# Designing a nanobody against a DUF6922 protein

## The starting design

The starting design is a 118-residue nanobody (VHH) that rests against a helical surface of its target, a DUF6922 domain-containing protein from Candidatus Curtissbacteria. All structures and effects described here are predictions of a structural model, plausible but untested by experiment.

Target sequence: MALPSFLQSCLASYDLSKMDKNRHKETIITSVLNKGDGKDLDWLCKTYTRKEIEEVVASPQRGMWFREVLTYWQKILDIKIPRFKRELAYFNLNPNPDLYKKFFKI

Starting nanobody: QVQLVESGGGLVRPGGSLRLSCAASGSNIFFYTMGWYRQAPGKQRELVARISLGGDTNYADSVKGRFTISRDNAKNAVYLQMNSLKPEDTAVYYCNARGFSSGEDEYWGQGTQVTVSS

Folding the sequences together gives this model.
């Protein structure tokens, strides 16, 4: 079943015709929670269970999250994510090499 | 399980304003369509305003342009701003949360009295 065309804006780099709601669940949930509008969020909650959404947030994809967005969803969903996983998940638009080495000891 | 507690009701003159609050606990309201309903003495409970998790709103014709529903997921609360109040708005106002899942998760508050009178 094809994804609704209105999702294209939050899945801008993807060909929706090649995506499946089950196979690409993690990517779809992540993109909608980071970039989706109200219509996208309504669709997300009709399509996936609360548990499925919470599981994706609890094990966030590396490099796919805005820091402020992940902080928001941690609060909303009452989810605790270990710091090292959170730092790996953030979309790093302005990396500081010294700060990065300090947190990850590399 | 969501528990809902309304506040902000009271006595107000016609043309006045009130802001109702609905504080939620037990679970975050993000997963719910939230609504305000009202019931006047001798009448059936009726929808006043509804807001989806995405922010889409729907209002009863009798309150359009006067009432505004809003939600604040971070504070786990829903609000109803009521302006240009009329005696016909006198009722007990109830907060409602309705889920999308099968199993029909629906929760009601105890209600708050709004009285619009000279």
């Amino acid at each position: 079943m094809a994804l609704p065309s209105f999702l294209q804006s939050c899945l801008a780099s993807y060909d929706l015709s090649k995506m499946d709601k089950n196979r690409h669940k993690e990517t779809i949930i992540t993109s909608v929670l980071n970039k989706g509008d109200g219509k996208d969020l309504d669709w997300l909650c009709k399509t996936y269970t609360r548990k499925e959404i919470e599981e994706v947030v609890a094990s966030p994809q590396r490099g796919m999250w805005f820091r402020e967005v992940l902080t928001y969803w941690q609060k909303i969903l009452d989810i605790k994510i270990p710091r090292f996983k959170r730092e790996l998940a953030y979309f790093n638009l302005n990396p500081n090499p010294d700060l990065y080495k300090k947190f990850f000891k590399i | 399980q969501v528990q809902l507690v309304e506040s902000g009701g009271g006595l107000v003159r016609p043309g006045g304003s009130l802001r109702l609050s609905c504080a939620a606990s037990g679970s975050n309201i993000f997963f719910y369509t939230m609504g305000w309903y009202r019931q006047a003495p001798g009448k059936q409970r009726e929808l006043v305003a509804r807001i989806s998790l995405g922010g889409d709103t729907n209002y009863a014709d009798s309150v359009k342009g006067r009432f505004t529903i809003s939600r604040d997921n971070a504070k786990n609360a829903v609000y109803l701003q009521m302006n240009s109040l009329k005696p016909e708005d006198t009722a007990v106002y109830y907060c409602n949360a309705r889920g999308f899942s099968s199993g029909e998760d629906e929760y009601w508050g105890q209600g708050t009295q709004v009285t619009v009178s000279s």

Residues are numbered sequentially along each chain, rather than by an antibody numbering scheme.

In the binder's CDR1 loop, Ser27 hydrogen-bonds to target Arg50, and Asn28 leans on Ile76. Phe30 lies against the target's Leu41, Cys45, Trp73 and Ile76, and Phe31 against Cys45, Arg50 and Leu77. In CDR2, Ser52 and the backbone of Gly54 hydrogen-bond to target Asp42, while Leu53 touches Asp42 and Cys45. From CDR3, Phe100 meets target Lys46.

Each step mutates the parent, meaning the best design so far, and is judged against it.

## Step 1: F31Q and G54R

The binder with F31Q and G54R is predicted to underperform the parent by far, and finds no reliable pose. Glutamine replaces the ring that covered target Cys45, Arg50 and Leu77 with a polar amide. Arginine adds bulk where the binder's backbone bonds to target Asp42. Either could be responsible, and both are discarded.

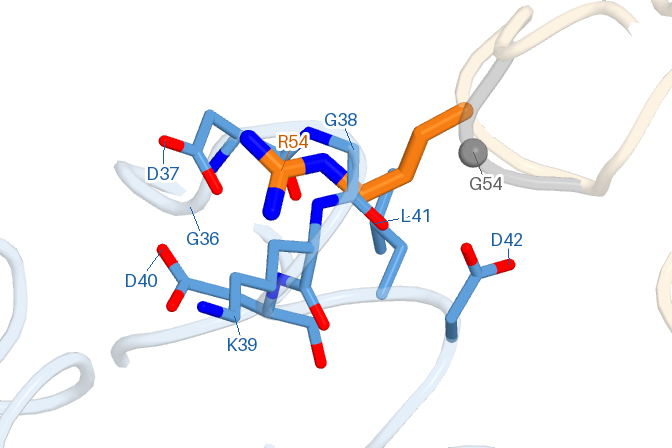
G54R overlaid on the parent's pose near target Gly38, Lys39 and Asp42, with the old side chain gray, the new one orange and target residues blue. Each close-up shows one of several predicted models, with close polar atoms joined by dashes; only those that persist from model to model count as bonds in the text.

## Step 2: N28T

If the binder is given N28T, it is expected to bind the target better. Asparagine simply rested against target Ile76, whereas threonine hydrogen-bonds to that residue's backbone. The binder's Phe31 also gains contact with target Ile53. The short, branched side chain probably holds its hydroxyl at a favorable distance and helps CDR1 settle. N28T is carried forward.

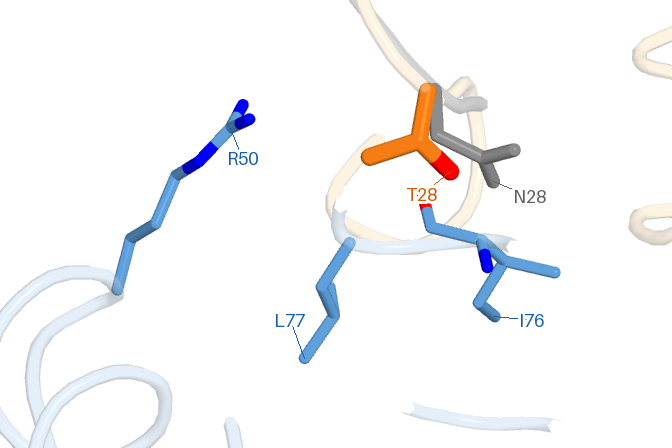
N28T beside target Arg50, Ile76 and Leu77.

## Step 3: F30R

F30R seems to diminish predicted affinity sharply. Phenylalanine sat among target Leu41, Cys45, Trp73 and Ile76, and with arginine the model cannot place the binder with confidence. Burying a charge among these nonpolar residues would mean stripping away its water with little in return. Phe30 stays.

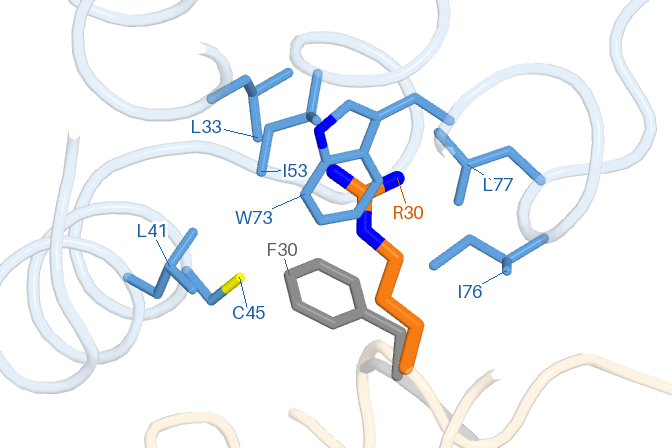
F30R overlaid on the parent's pose among target Leu41, Cys45, Trp73 and Ile76.

## Step 4: L53M

The binder with L53M outbinds the parent in the model. In the parent, Leu53 touches target Leu41, Asp42 and Cys45. Methionine keeps the Cys45 contact and forms a backbone hydrogen bond to Asp42, although the Leu41 contact goes and the binder's Phe31 no longer reaches Cys45. A flexible, unbranched side chain may let the CDR2 backbone approach the aspartate more comfortably. L53M joins N28T in the parent.

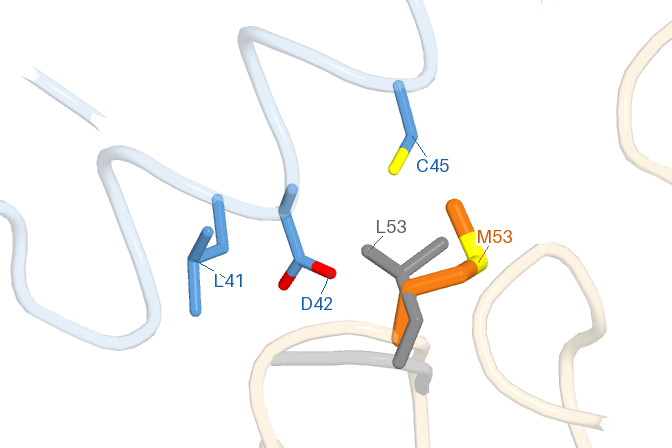
L53M beside target Leu41, Asp42 and Cys45.

## Step 5: F30W

Given F30W, the binder will likely bind much worse, according to the model. No dependable pose remains. Tryptophan is aromatic like phenylalanine, but its larger double ring may not fit between target Leu41, Cys45, Trp73 and Ile76. Together with F30R, this suggests that the site selects for shape as well as nonpolar character. The parent is unchanged.

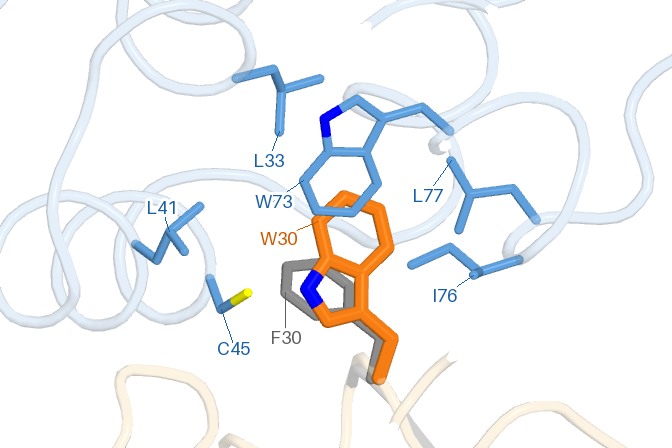
F30W overlaid on the parent's pose among target Leu41, Cys45, Trp73 and Ile76.

## Step 6: T28S

T28S appears to reduce predicted affinity. Serine makes the same hydrogen bond to the backbone of target Ile76, so the contacts do not explain the loss. Threonine's extra methyl group may restrict rotation and keep the hydroxyl aimed at its partner. Thr28 is retained.

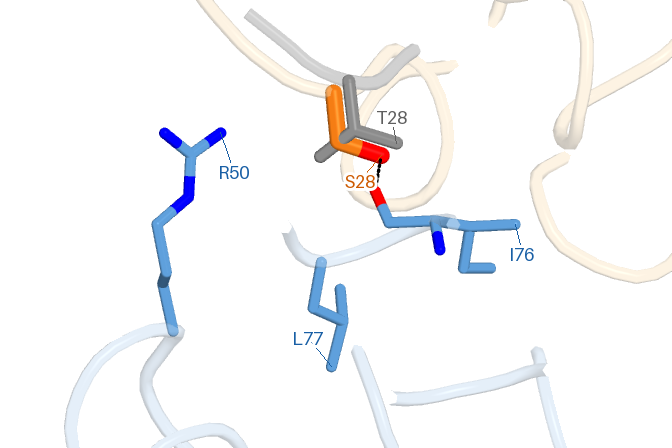
T28S beside target Arg50, Ile76 and Leu77.

## Step 7: F31T and S52G

With F31T and S52G, the binder is predicted to fall far behind the parent, and its placement becomes uncertain. Threonine is probably too short to span target Arg50, Ile53 and Leu77 as Phe31 did. Glycine lacks the hydroxyl with which Ser52 can bond to target Asp42. The two effects cannot be separated, and neither mutation is kept.

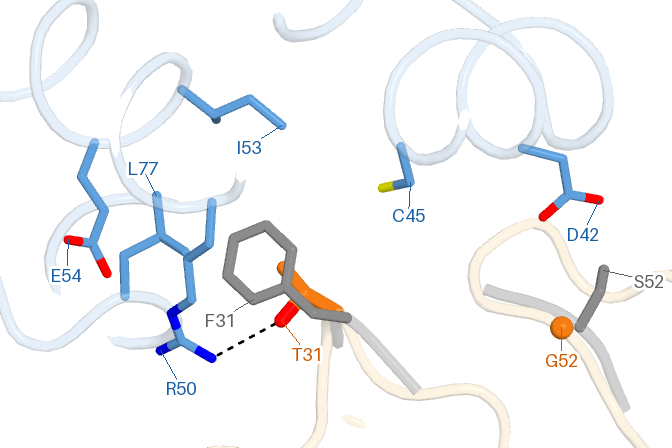
F31T and S52G with target Asp42, Arg50, Ile53 and Leu77.

## Step 8: S27T and F31Y

If the binder receives S27T and F31Y, it is expected to bind less well. Thr27 preserves the hydrogen bond to target Arg50. Tyr31 still touches Arg50 and Leu77, but trades Ile53 for contact and a hydrogen bond with Glu54. The binder's Tyr32 now lies against Arg50 and bonds to it, and Met53 reaches target Lys46.

Added contacts need not add up to a better interface. Exposed hydrogen bonds compete with water and may not repay the lost nonpolar contact, though S27T could also contribute. Both mutations are dropped.

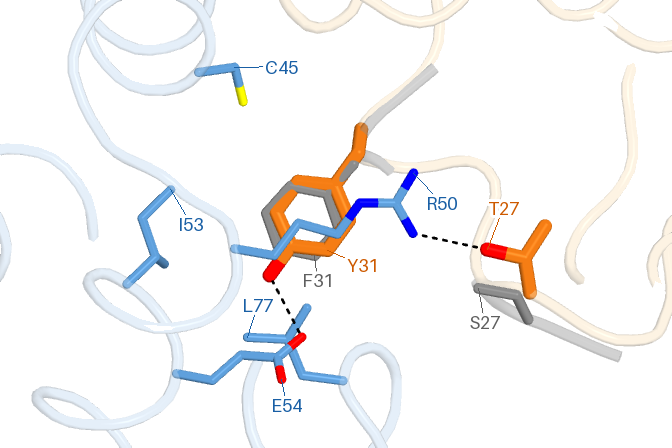
S27T and F31Y near target Arg50, Ile53, Glu54 and Leu77.

## Step 9: S27W

S27W seems to weaken computed affinity greatly. Serine hydrogen-bonded to target Arg50, while tryptophan makes no lasting contact with the target. An indole ring can stack against arginine, but here it apparently cannot replace a small, well-placed hydroxyl. Ser27 stays.

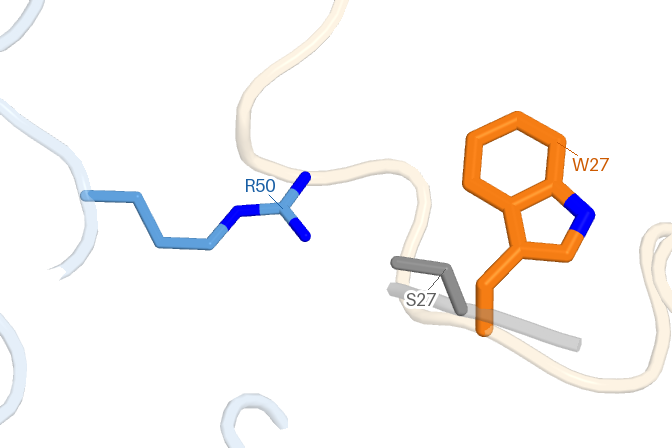
S27W with target Arg50.

## Step 10: G54P

The binder with G54P is modelled as far weaker than the parent and has no convincing pose. Gly54 bonded through its backbone to target Asp42. Proline has no backbone NH to donate and tightly restricts the chain, so it plausibly both removes that bond and distorts the CDR2 turn. Glycine is retained.

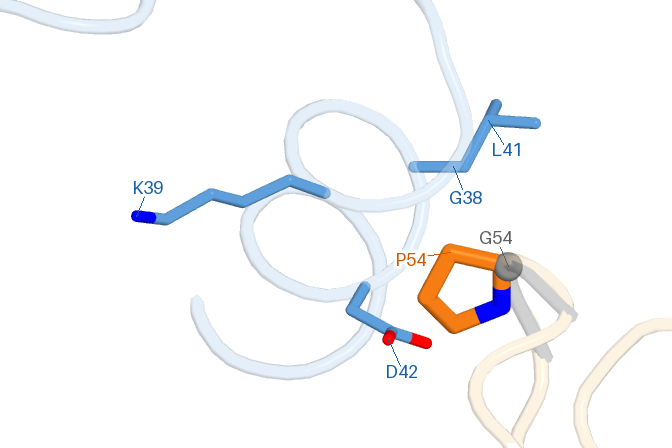
G54P overlaid on the parent's pose near target Gly38, Lys39, Leu41 and Asp42.

## Step 11: Y32K

Given Y32K, the binder is expected to bind much worse. Tyr32 only grazes target Arg50, yet with lysine the model finds no settled pose. So slight a contact hardly accounts for the result. The ring may support the binder's own loop structure, and a positive charge near Arg50 could add a further penalty. The mutation is rejected.

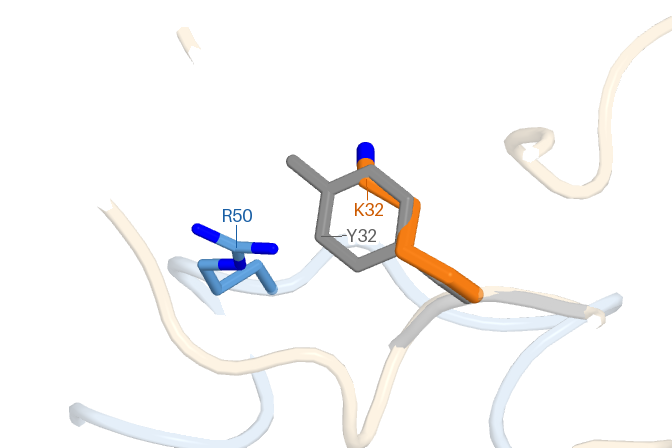
Y32K with target Arg50.

## Step 12: F31V

F31V appears to cut predicted affinity severely, leaving the binder without a reliable pose. Valine is nonpolar, but lacks the reach and flat face with which phenylalanine covered target Arg50, Ile53 and Leu77. This single mutation isolates position 31 and suggests that hydrophobicity alone is insufficient there. Phe31 stays.

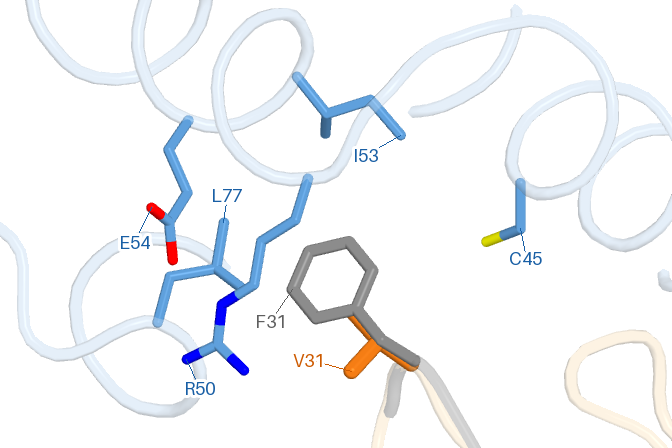
F31V overlaid on the parent's pose near target Arg50, Ile53 and Leu77.

## Step 13: T28R and F31V

The binder with T28R and F31V is predicted to trail the parent badly. It docks differently, with Val31 against target Tyr72 and Trp73 instead of Arg50, Ile53 and Leu77. Arg28 loses threonine's bond to the Ile76 backbone and finds no stable partner. Since F31V alone is already damaging, we learn only that arginine does not rescue it. Neither is kept.

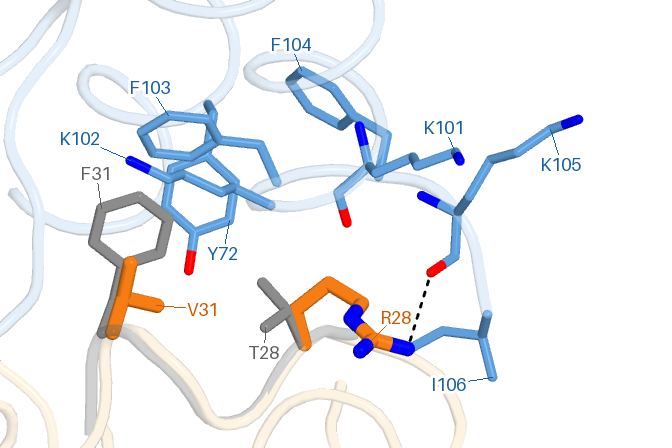
T28R and F31V, with the parent overlaid on the variant's pose, near target Tyr72 and the stretch from Lys101 to Ile106.

## Step 14: Y32T

If the binder is given Y32T, the model expects much poorer binding. The faint contact with target Arg50 disappears, and the binder's Phe30 loses touch with target Leu41. Threonine is uncharged, so repulsion cannot be a general explanation for the sensitivity of position 32. More probably, the tyrosine helps position its neighbors in CDR1. Tyr32 remains.

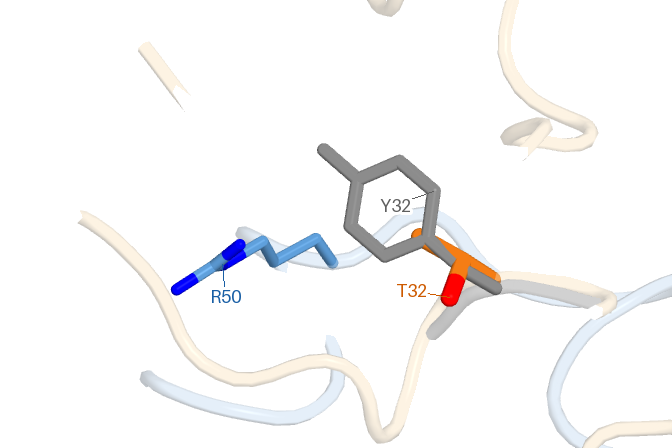
Y32T with target Arg50.

## Step 15: N58D and F100H

Together, N58D and F100H seem to enhance predicted affinity. Position 58 in CDR2 makes no persistent target contact as either residue. His100 rests against target Lys46 as phenylalanine did, and the binder's Met53 now touches that lysine too.

The smaller, more polar ring may suit a charged neighbor, or the aspartate may offer longer-range attraction to the target's basic residues. The contacts do not settle which mutation helps, and both are carried forward.

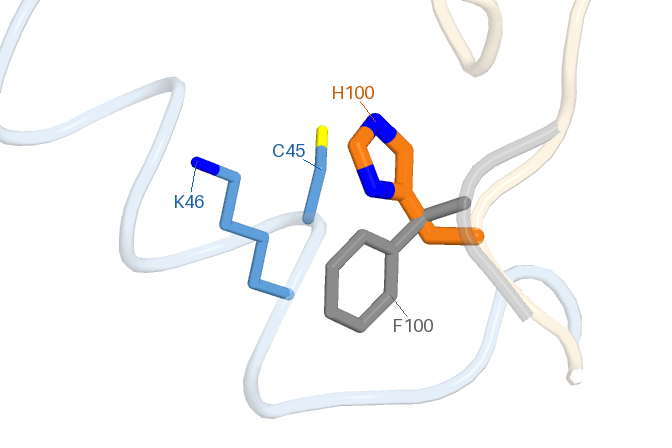
F100H beside target Cys45 and Lys46.

## Step 16: F30V and F31T

The binder with F30V and F31T falls well below the parent in predicted binding. Val30 touches only target Ile76, giving up Leu41, Cys45 and Trp73. Thr31 contacts and hydrogen-bonds to Arg50 but loses Ile53 and Leu77.

The binder's Thr28 takes over from Ser27 in bonding to Arg50, and Met53 gains target Trp73 while losing Lys46. These rearrangements apparently cannot replace the nonpolar surface that the rings buried. The pair is discarded.

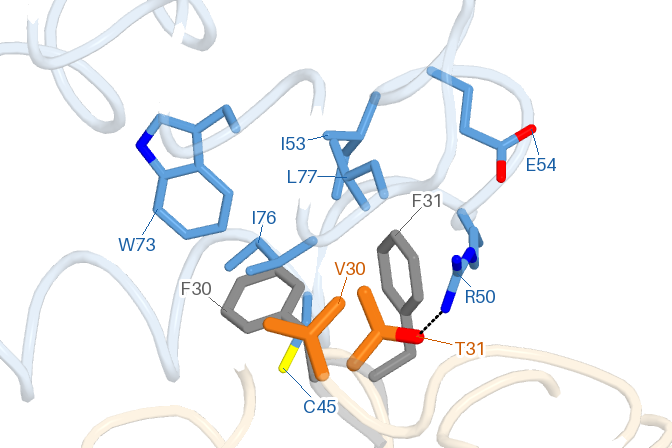
F30V and F31T among target Cys45, Arg50, Ile53, Trp73, Ile76 and Leu77.

## Step 17: F30L and G54T

Given F30L and G54T, the binder is expected to bind far worse, and no trustworthy pose emerges. Leucine may fill the space between target Leu41, Cys45, Trp73 and Ile76 less completely than a ring. Threonine may crowd the backbone's approach to target Asp42. Either could explain the loss, and neither is kept.

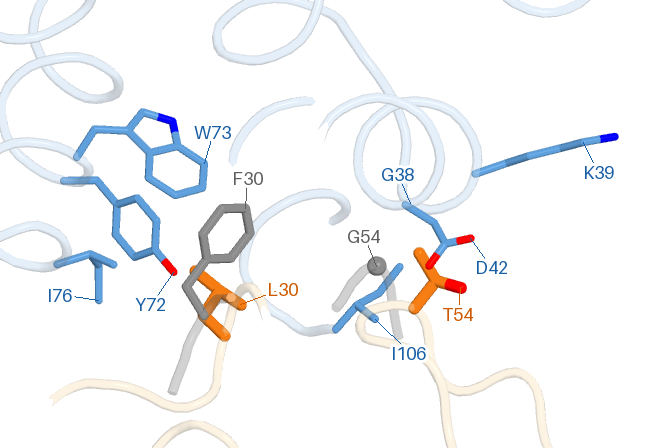
F30L and G54T with target Gly38, Asp42, Tyr72, Trp73 and Ile76.

## Step 18: Y32P

Y32P seems to lower modelled affinity drastically, and the pose becomes unreliable. Losing a glancing contact with target Arg50 explains little. Like lysine and threonine, proline removes a ring that may brace CDR1, and it also constrains the backbone beside the binder's Phe31. The parent stands.

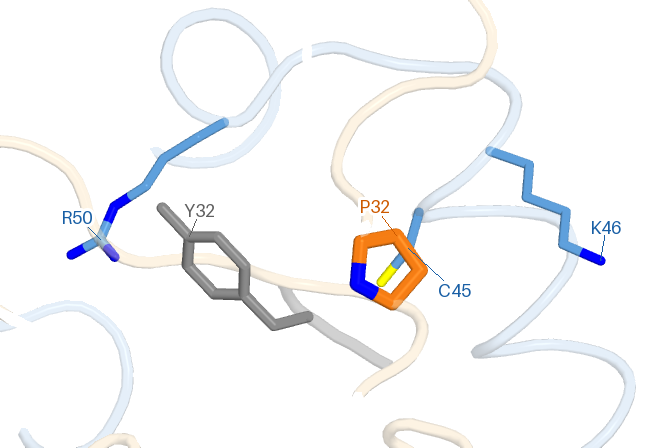
Y32P near target Cys45, Lys46 and Arg50.

## The final design

The best design comes from step 15 and carries N28T, L53M, N58D and F100H. It is predicted to bind far better than the starting nanobody, with a confidently modelled interface.

Final nanobody: QVQLVESGGGLVRPGGSLRLSCAASGSTIFFYTMGWYRQAPGKQRELVARISMGGDTDYADSVKGRFTISRDNAKNAVYLQMNSLKPEDTAVYYCNARGHSSGEDEYWGQGTQVTVSS

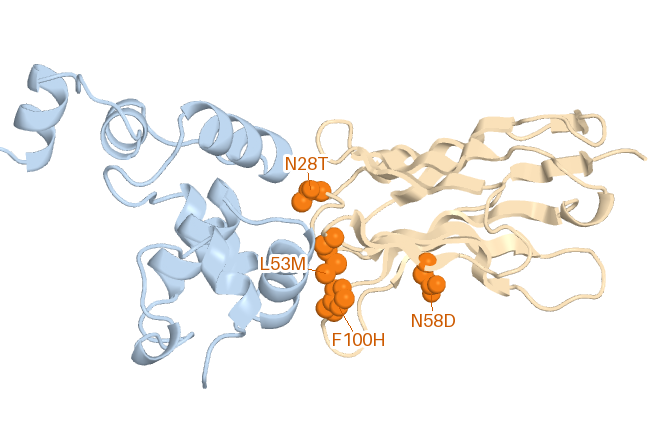
The final complex, with the target pale blue, the binder pale orange and side chains that differ from the start as orange spheres.

## What this target wants from a binder

The predictions favor two phenylalanines at the center of the interface. Phe30 fits among target Leu41, Cys45, Trp73 and Ile76, while Phe31 covers Arg50, Ile53 and Leu77. Small hydroxyl-bearing residues secure the edge of this patch: Ser27 bonds to target Arg50, and threonine is the preferred residue at 28, where it bonds to the Ile76 backbone. Tyr32 is best preserved despite its slight contact, probably because it supports the loop.

In CDR2, the model favors hydrogen bonds to target Asp42 from Ser52 and the backbones of Met53 and Gly54, with the flexible methionine lying against Cys45 and Lys46. His100, also against target Lys46, and Asp58 are favored as a pair, their separate contributions unknown.

The predictions argue against charge or extra bulk at binder position 30, small side chains at 31, tryptophan at 27, proline at 54 and removal of the ring at 32. They also caution against trading well-fitted nonpolar contacts for additional hydrogen bonds.